# Tuning a minibinder against a BLUF domain protein

The target was a BLUF domain-containing protein from Halochromatium glycolicum, possibly just one domain of it: MMIDLIALLYLSSAADSLTEGDLNDILQSSRTNNRQNGITGVLCSGGGHFIQVLEGPQREVLKSYLCILDDRRHKDCQLIGITPLRNRVFKDWAMGHVDVAPERMLERRKSLIDCLYDQHASNGPELIQIMQSLIQGSTR

The starting design was a 66-residue minibinder: MREESFEEFMEEARRILRKLKEEDKERVREAFSAGSFESIAKRAARLPKEGQKVILYYMYKKFQLQ

This is the structural model for those sequences.
């Protein structure tokens, strides 16, 4: 299960305003699926937008993301990056959750998109730092 | 996980590749030639959904088959 460990980072948005109940349903469903497939990760939410990370065996993570792309209920999925990992970043979380202020979410999403189109070389270590920053607390 | 699911995945990727516009086929080919996992993924992220699927199949094959 730990051989060929990868992380996949992507953005998405809700089609309509997200209720607290809808978010809880999304988290519960993700946690169930991830436990069954050996996937860990985190979902950041704010202002109707999401930043998500999936970590796990390459086969299961790629399959899960391909299912997400085929799911007509998902909107505006944007892959940011995929990187090999030596160790899980979110090892005890089938899907952790971080609530983010809407304006900070927009800043984070813009920075990730800008990074995607940056001329710099591959950013595996930078991607891992971004993932680690997603679970930092609400303070400085 | 099951062998049937893998073959369905591969077949779908081939169908998508054959139907892409030539400019998107070329971008897919260029991504396959990238030297690192991260570079392949970054190029895939810039493609439409269908092109991403083909690249993700390629990444799966590159790192799973001998």
């Amino acid at each position: 299960m730990m051989i060929d460990l990868i992380a996949l980072l992507y953005l998405s948005s809700a089609a309509d305003s997200l209720t607290e109940g809808d978010l809880n349903d999304i988290l519960q469903s993700s946690r169930t699926n991830n436990r069954q497939n050996g996937i860990t990760g985190v979902l950041c939410s704010g202002g109707g937008h999401f930043i998500q990370v999936l970590e796990g065996p390459q086969r299961e993570v790629l399959k899960s993301y391909l299912c997400i792309l085929d799911d007509r209920r998902h909107k505006d999925c944007q892959l940011i990056g995929i990187t090999p990992l030596r160790n899980r970043v979110f090892k005890d979380w089938a899907m952790g959750h971080v609530d983010v202020a809407p304006e900070r979410m927009l800043e984070r999403r813009k920075s990730l998109i800008d990074c995607l189109y940056d001329q710099h070389a591959s950013n595996g270590p930078e991607l891992i730092q971004i993932m680690q920053s997603l679970i930092q607390g609400s303070t400085r | 996980m099951r062998e049937e699911s893998f073959e369905e995945f591969m077949e779908e990727a081939r169908r998508i590749l054959r139907k892409l516009k030539e400019e998107d086929k070329e971008r897919v080919r260029e991504a396959f030639s990238a030297g690192s996992f991260e570079s392949i993924a970054k190029r895939a992220a810039r493609l439409p959904k269908e092109g991403q699927k083909v690249i993700l199949y390629y990444m799966y094959k590159k790192f799973q088959l001998q």

The site spanned helices and strands. The binder's helix 4 lay along a target helix presenting the hydrophobic L62, Y65, L66 and L69, flanked by the charged R59 and D70. The binder's helix 3 covered the target's strand residues I6, L79, I82 and P84 and reached across to L116 and Y117.

All structures and binding outcomes here were computed from models of the complex, not measured. Each mutant was built on the best design so far, the baseline, and compared with it.

## M1S+R2L

M1S+R2L left predicted affinity about where it was. In the binder's opening loop, R2 had made a backbone hydrogen bond to target R59, whereas leucine rested against target K63 and C67. Serine gave up M1's marginal contact with R59. The exchange brought no clear benefit and was not kept.

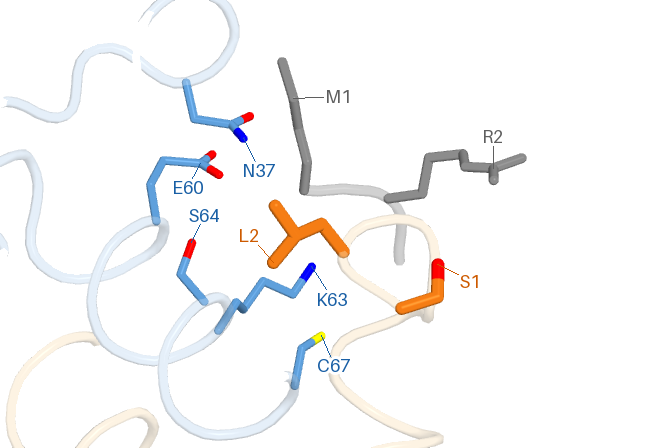
R2L and M1S near target K63 and C67, with the old binder laid onto the new pose, old side chains gray, new ones orange and target residues blue. Here and below, any dashes link polar atoms that lie close in one sampled model; the text follows the consensus of the predictions, so the two can differ.

## K49R+K53E

The K49R+K53E mutant ranked worse. On helix 4, K49 had hydrogen-bonded to the backbone of target L69, and K53 had formed a salt bridge with target D70. The mutant could not be placed reliably, but repulsion between the new glutamate and D70 is a plausible cause.

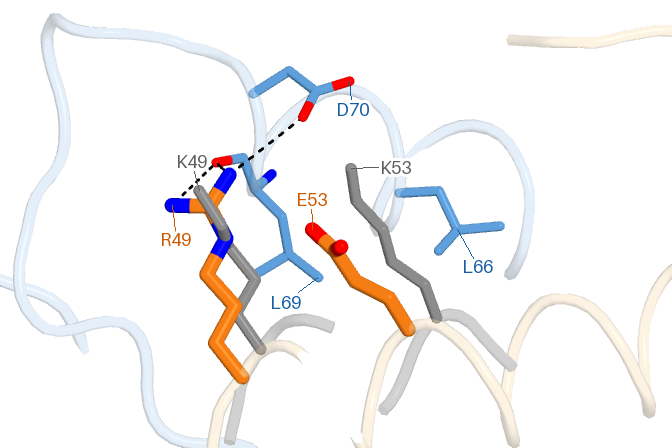
K53E and K49R beside target L66, L69 and D70.

## F37H+E38N+A45P

F37H+E38N+A45P gave a predicted loss. On helix 3, F37 had covered target I6, I82 and P84, E38 had hydrogen-bonded to target T83, and A45 had made a backbone hydrogen bond to target Q78. No dependable pose emerged. Histidine is more polar than phenylalanine and proline disrupts helices, so either could have contributed.

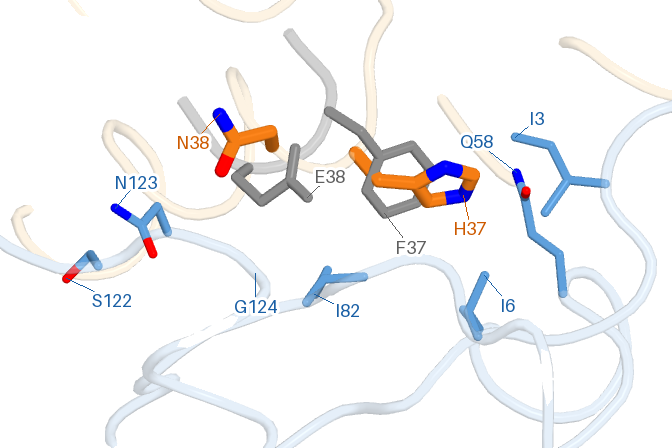
F37H and E38N with target I6, Q58, I82 and S122.

## F37R+E38K+Q64K

With F37R+E38K+Q64K, predicted affinity fell. The binder's Q64 had only grazed the target, while its F37 and E38 had sat directly on the strands. Putting a charge against that hydrophobic patch and reversing the charge next door may have been costly, though the new contacts were uncertain.

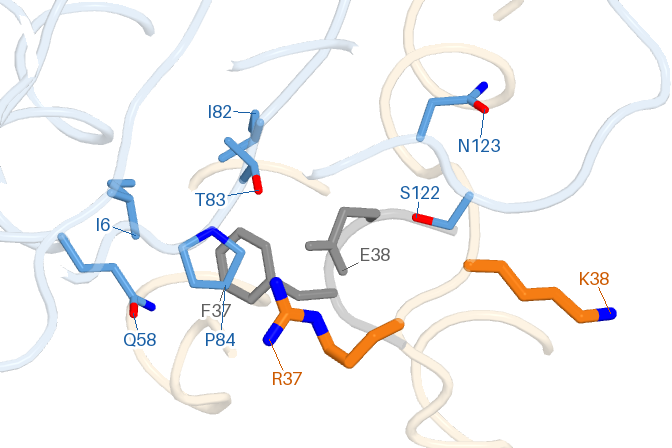
E38K and F37R laid onto the earlier design's pose, near target I6, I82, T83 and P84.

## K49P+L56I+F63L

K49P+L56I+F63L ranked level with the baseline. Proline lost the lysine's hydrogen bond to target L69. Isoleucine kept L56's contacts with target Y65 and L66 and added L62, while L63 reached target R59 as well as Q58. Elsewhere, binder Y60 gained contacts and F37 and K42 lost some, so the changes may have offset one another.

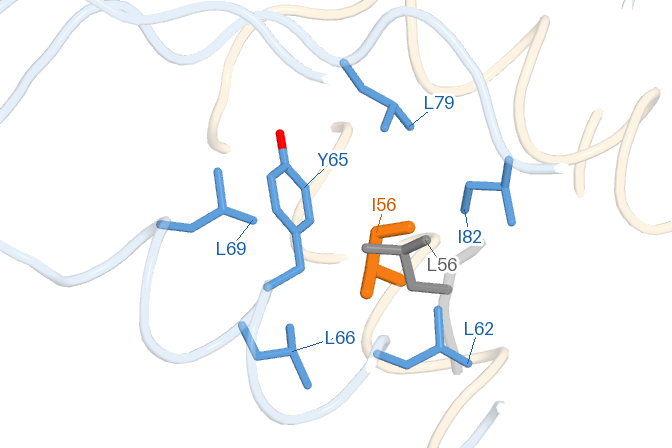
L56I among target L62, Y65 and L66.

## S5A+K53R+Y60L

The predicted effect of S5A+K53R+Y60L was neutral. Binder S5 had been peripheral, and arginine preserved position 53's salt bridge to target D70. Leucine still lay against target R59 and L62 without the tyrosine's hydrogen bond to R59, suggesting that this bond was dispensable.

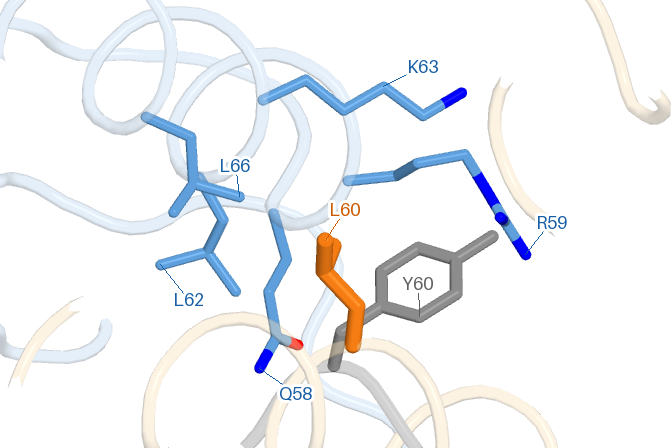
Y60L next to target R59, L62 and K63.

## E38S+A45F+L56F

E38S+A45F+L56F produced no clear change in rank, although the binder shifted. F56 reached beyond target Y65 and L66 to L8, L62, L79 and I82. However, S38 lost the hydrogen bond to target T83, F45 lost the one to target Q78, and binder K42 let go of target L116 and D118. Broader packing may simply have paid for those losses.

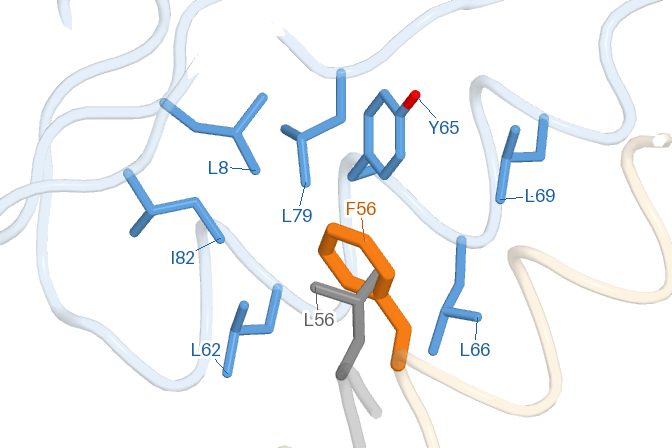
L56F surrounded by target L8, L62, Y65, L66, L79 and I82.

## M1Y+R46E+Q52Y

M1Y+R46E+Q52Y brought a large predicted loss. Binder M1 and Q52 had made only glancing contacts, but R46 had hydrogen-bonded to the backbone of target L116 and leaned on Y117. Glutamate cannot donate such a bond, and tyrosine may have crowded position 52. With no trustworthy pose, both explanations remained tentative.

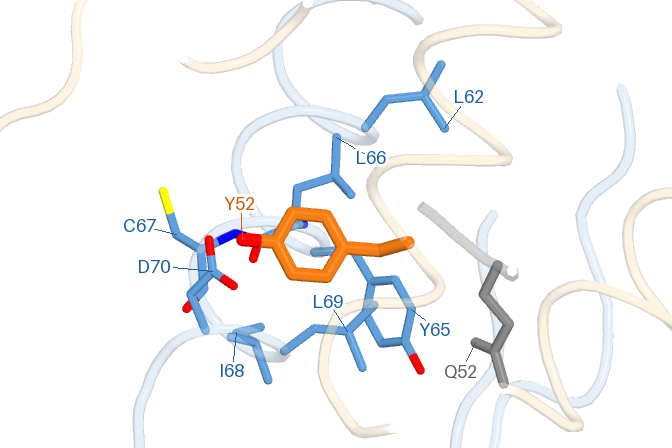
Q52Y laid onto the earlier design's pose, beside target Y65, L66 and L69.

## M1S+K42Y

Predicted affinity held steady with M1S+K42Y. Binder K42 had touched target L116 and hydrogen-bonded to the backbone of D118, whereas tyrosine only skimmed that region. S1 found no lasting partner, and binder E38 lost its hold on target T83. The contacts did not explain why these losses went unpunished.

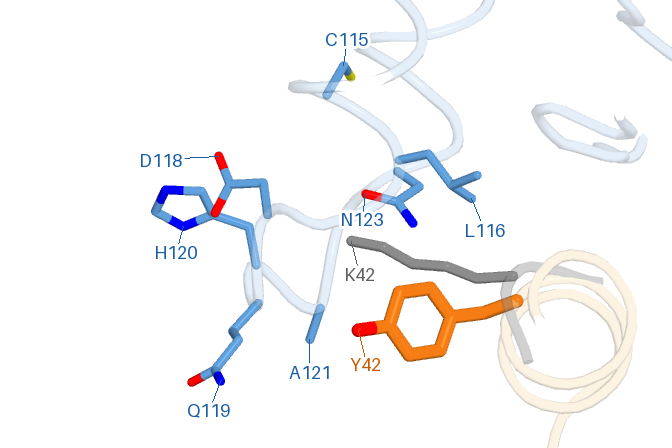
K42Y near target L116, D118 and Q119.

## F37Y+L56D

The F37Y+L56D mutant ranked far worse, and its placement was unresolved. Binder L56 had nestled against target Y65 and L66, where an aspartate would have to shed water with little to compensate its charge. That seems the likelier cause, although Y37 also brought a hydroxyl to a position facing the target's hydrophobic strands.

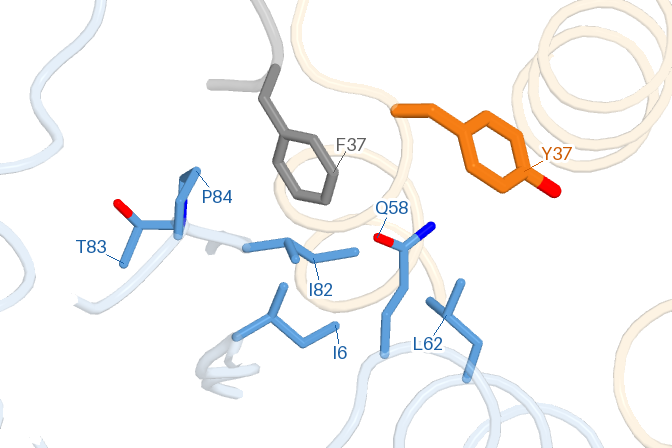
F37Y laid onto the earlier design's pose, with target I6, I82 and P84.

## K49L+F63Y

K49L+F63Y gave neither a predicted gain nor a loss. Leucine stayed against target L69 without the lysine's hydrogen bond, and the ring at binder position 63 traded target Q58 for R59. Both positions appeared to allow some variety.

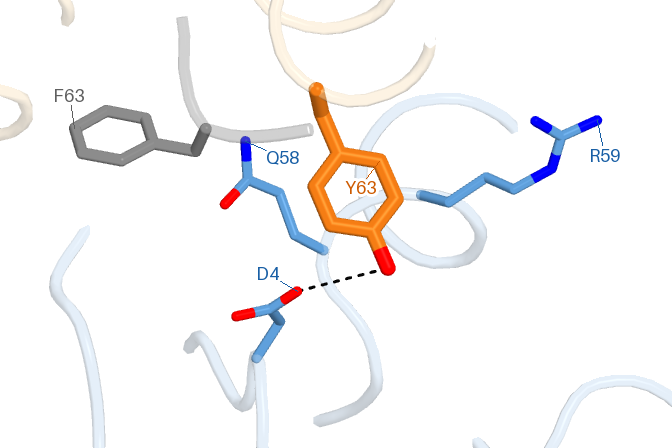
F63Y alongside target D4, Q58 and R59.

## F9L+Q52F+L56V

For F9L+Q52F+L56V, the predicted effect was negative. Binder F9 and L56 had both pressed on target L66, and both became smaller, while the lightly engaged Q52 became a bulky ring. Poorer coverage of L66 or crowding at position 52 could account for the result, but the model was too uncertain to say.

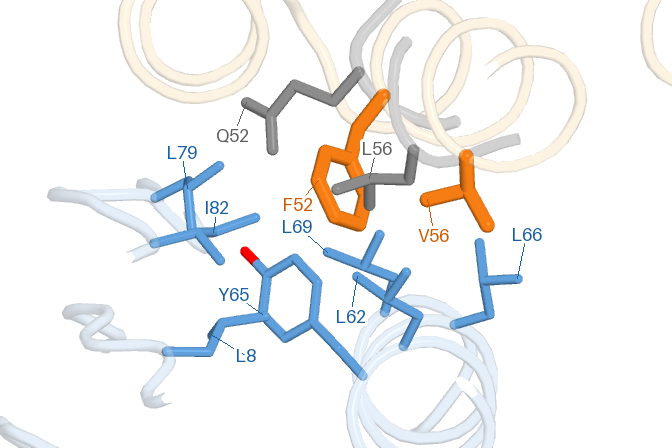
Q52F and L56V with target Y65, L66, L69 and L79.

## F37W+Y60D

F37W+Y60D ranked about the same as the baseline. Tryptophan retained target I82 and P84 and exchanged I6 for Q58 and L62. Aspartate replaced the tyrosine's hydrogen bond to target R59 with a salt bridge and also bonded to Q58. Unlike position 56, position 60 offered an acid a positive partner, which may explain the tolerance.

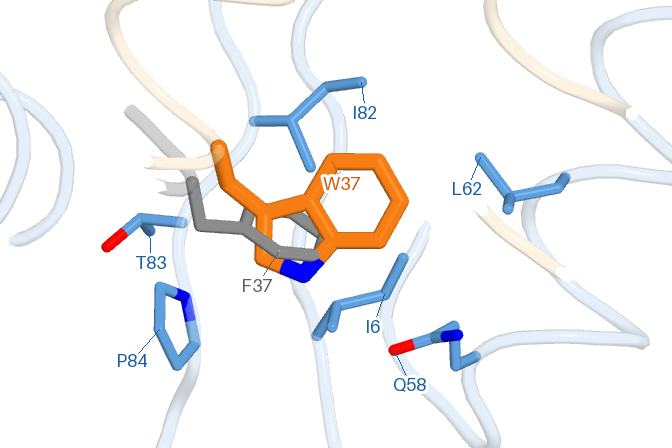
F37W beside target Q58, L62, I82 and P84.

## A41G+K49Y+Q52V

With A41G+K49Y+Q52V, predicted affinity fell sharply. Binder A41 had sat against target I82, K49 had engaged target L69, and Q52 had brushed the same area. The mutant had no well-defined pose. Glycine removes a packing methyl group, and both glycine and valine are poorer helix formers than the residues they replaced, so the binder's helices may have suffered.

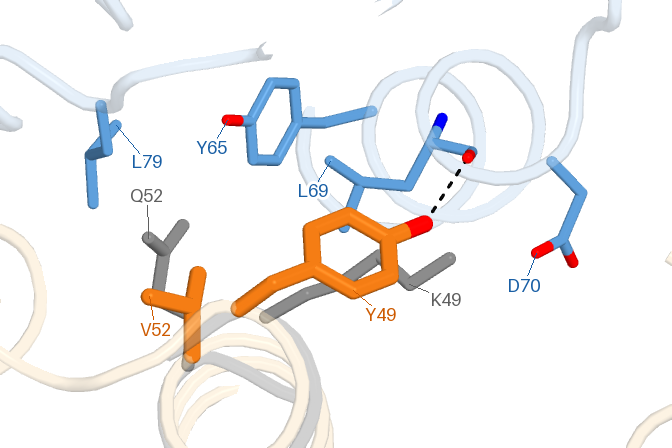
K49Y and Q52V near target Y65, L69, D70 and L79.

## S36N+F37I+F63I

S36N+F37I+F63I gave a predicted gain and became the new baseline. I37 kept the ring's contacts with target I82 and P84 and touched Q58 in place of I6. I63 rested on target Q58, as F63 had, and binder loop position 36 made no lasting contact before or after. Compact hydrophobic side chains may have fitted better, but such similar contacts did not reveal which substitution mattered.

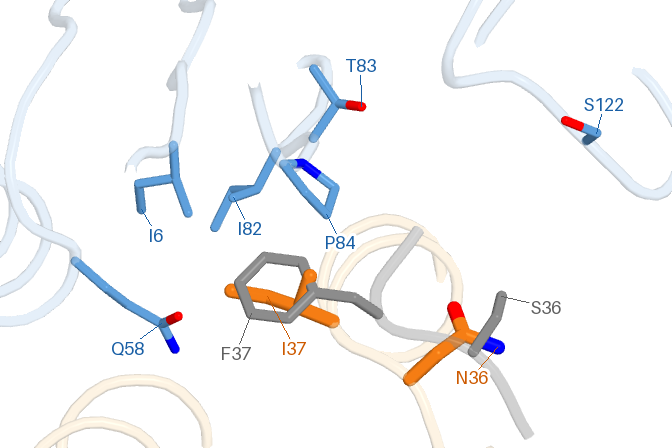
F37I and S36N with target I6, Q58, I82 and P84.

## I55V+Y60I

The I55V+Y60I mutant ranked better than that baseline, and both substitutions were carried forward. Binder Y60 had been hydrogen-bonding to target R59 and lying against R59 and K63. Isoleucine dropped the bond and settled on target L62 and K63. Nonpolar contact with L62 may have helped, though leucine had reached it in an earlier, neutral mutant. Binder position 55 stayed off the interface but could have acted indirectly.

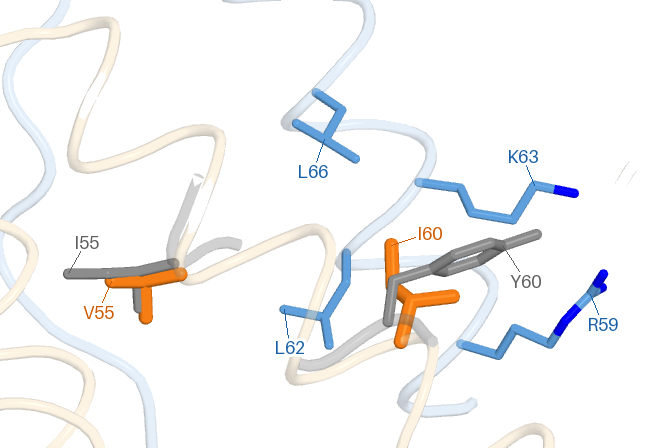
Y60I and I55V by target R59, L62, K63 and L66.

## A45S+Q52L

With A45S+Q52L, predicted affinity rose, and the pair joined the baseline. Serine preserved the alanine's backbone hydrogen bond to target Q78 and its contacts with L79 and L116. Where Q52 had only brushed the surface, leucine packed against target L69 and L79. Matching those leucines with another is the likeliest explanation, although neither substitution was tested alone.

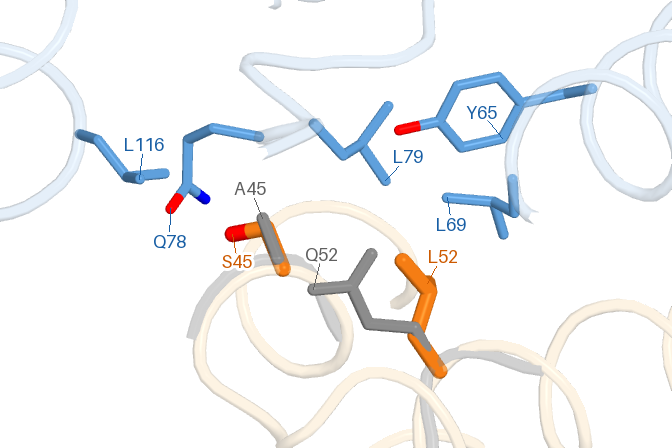
A45S and Q52L among target L69, Q78, L79 and L116.

## The final design

The best design carried S36N+F37I+A45S+Q52L+I55V+Y60I+F63I. It ranked far better than the start, and its interface was predicted with confidence.

Its sequence was: MREESFEEFMEEARRILRKLKEEDKERVREAFSAGNIESIAKRASRLPKEGLKVVLYYMIKKIQLQ

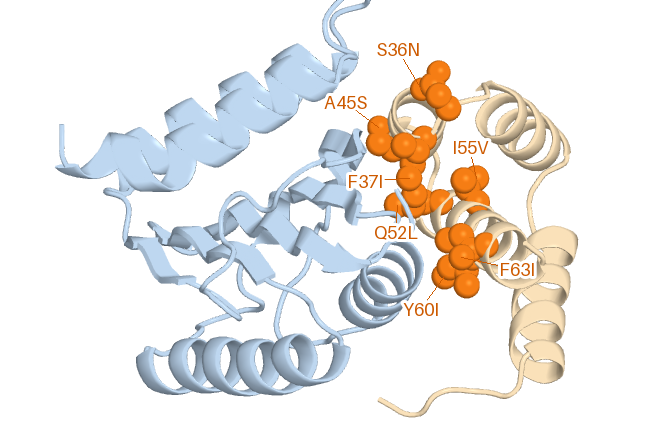
The final complex, with the target pale blue, the binder pale orange and side chains that differ from the start as orange spheres.

## What this target wants from a binder

The predictions favored medium-sized aliphatic side chains on the target's hydrophobic surfaces: binder I37 on target I6, I82 and P84, binder L52 on target L69 and L79, and binder L56 on target Y65 and L66. The binder's I60 and I63 extended that coverage along the target helix, while its small A41 and S45 sat close to the strands. Larger rings at positions 37 and 56 were compatible with an unchanged rank but brought no predicted gain.

Around this core, the favored designs kept a positive residue at binder position 53 for target D70, and binder R46 for the backbone of target L116. Hydrogen bonds from binder positions 38, 42, 49 and 60 appeared more negotiable.

Every mutant combined substitutions, so the warnings are inferences. The predictions argued against acids at binder positions 46, 53 and 56, histidine or arginine at 37, aromatic rings or valine at 52, and glycine or proline within helix 3.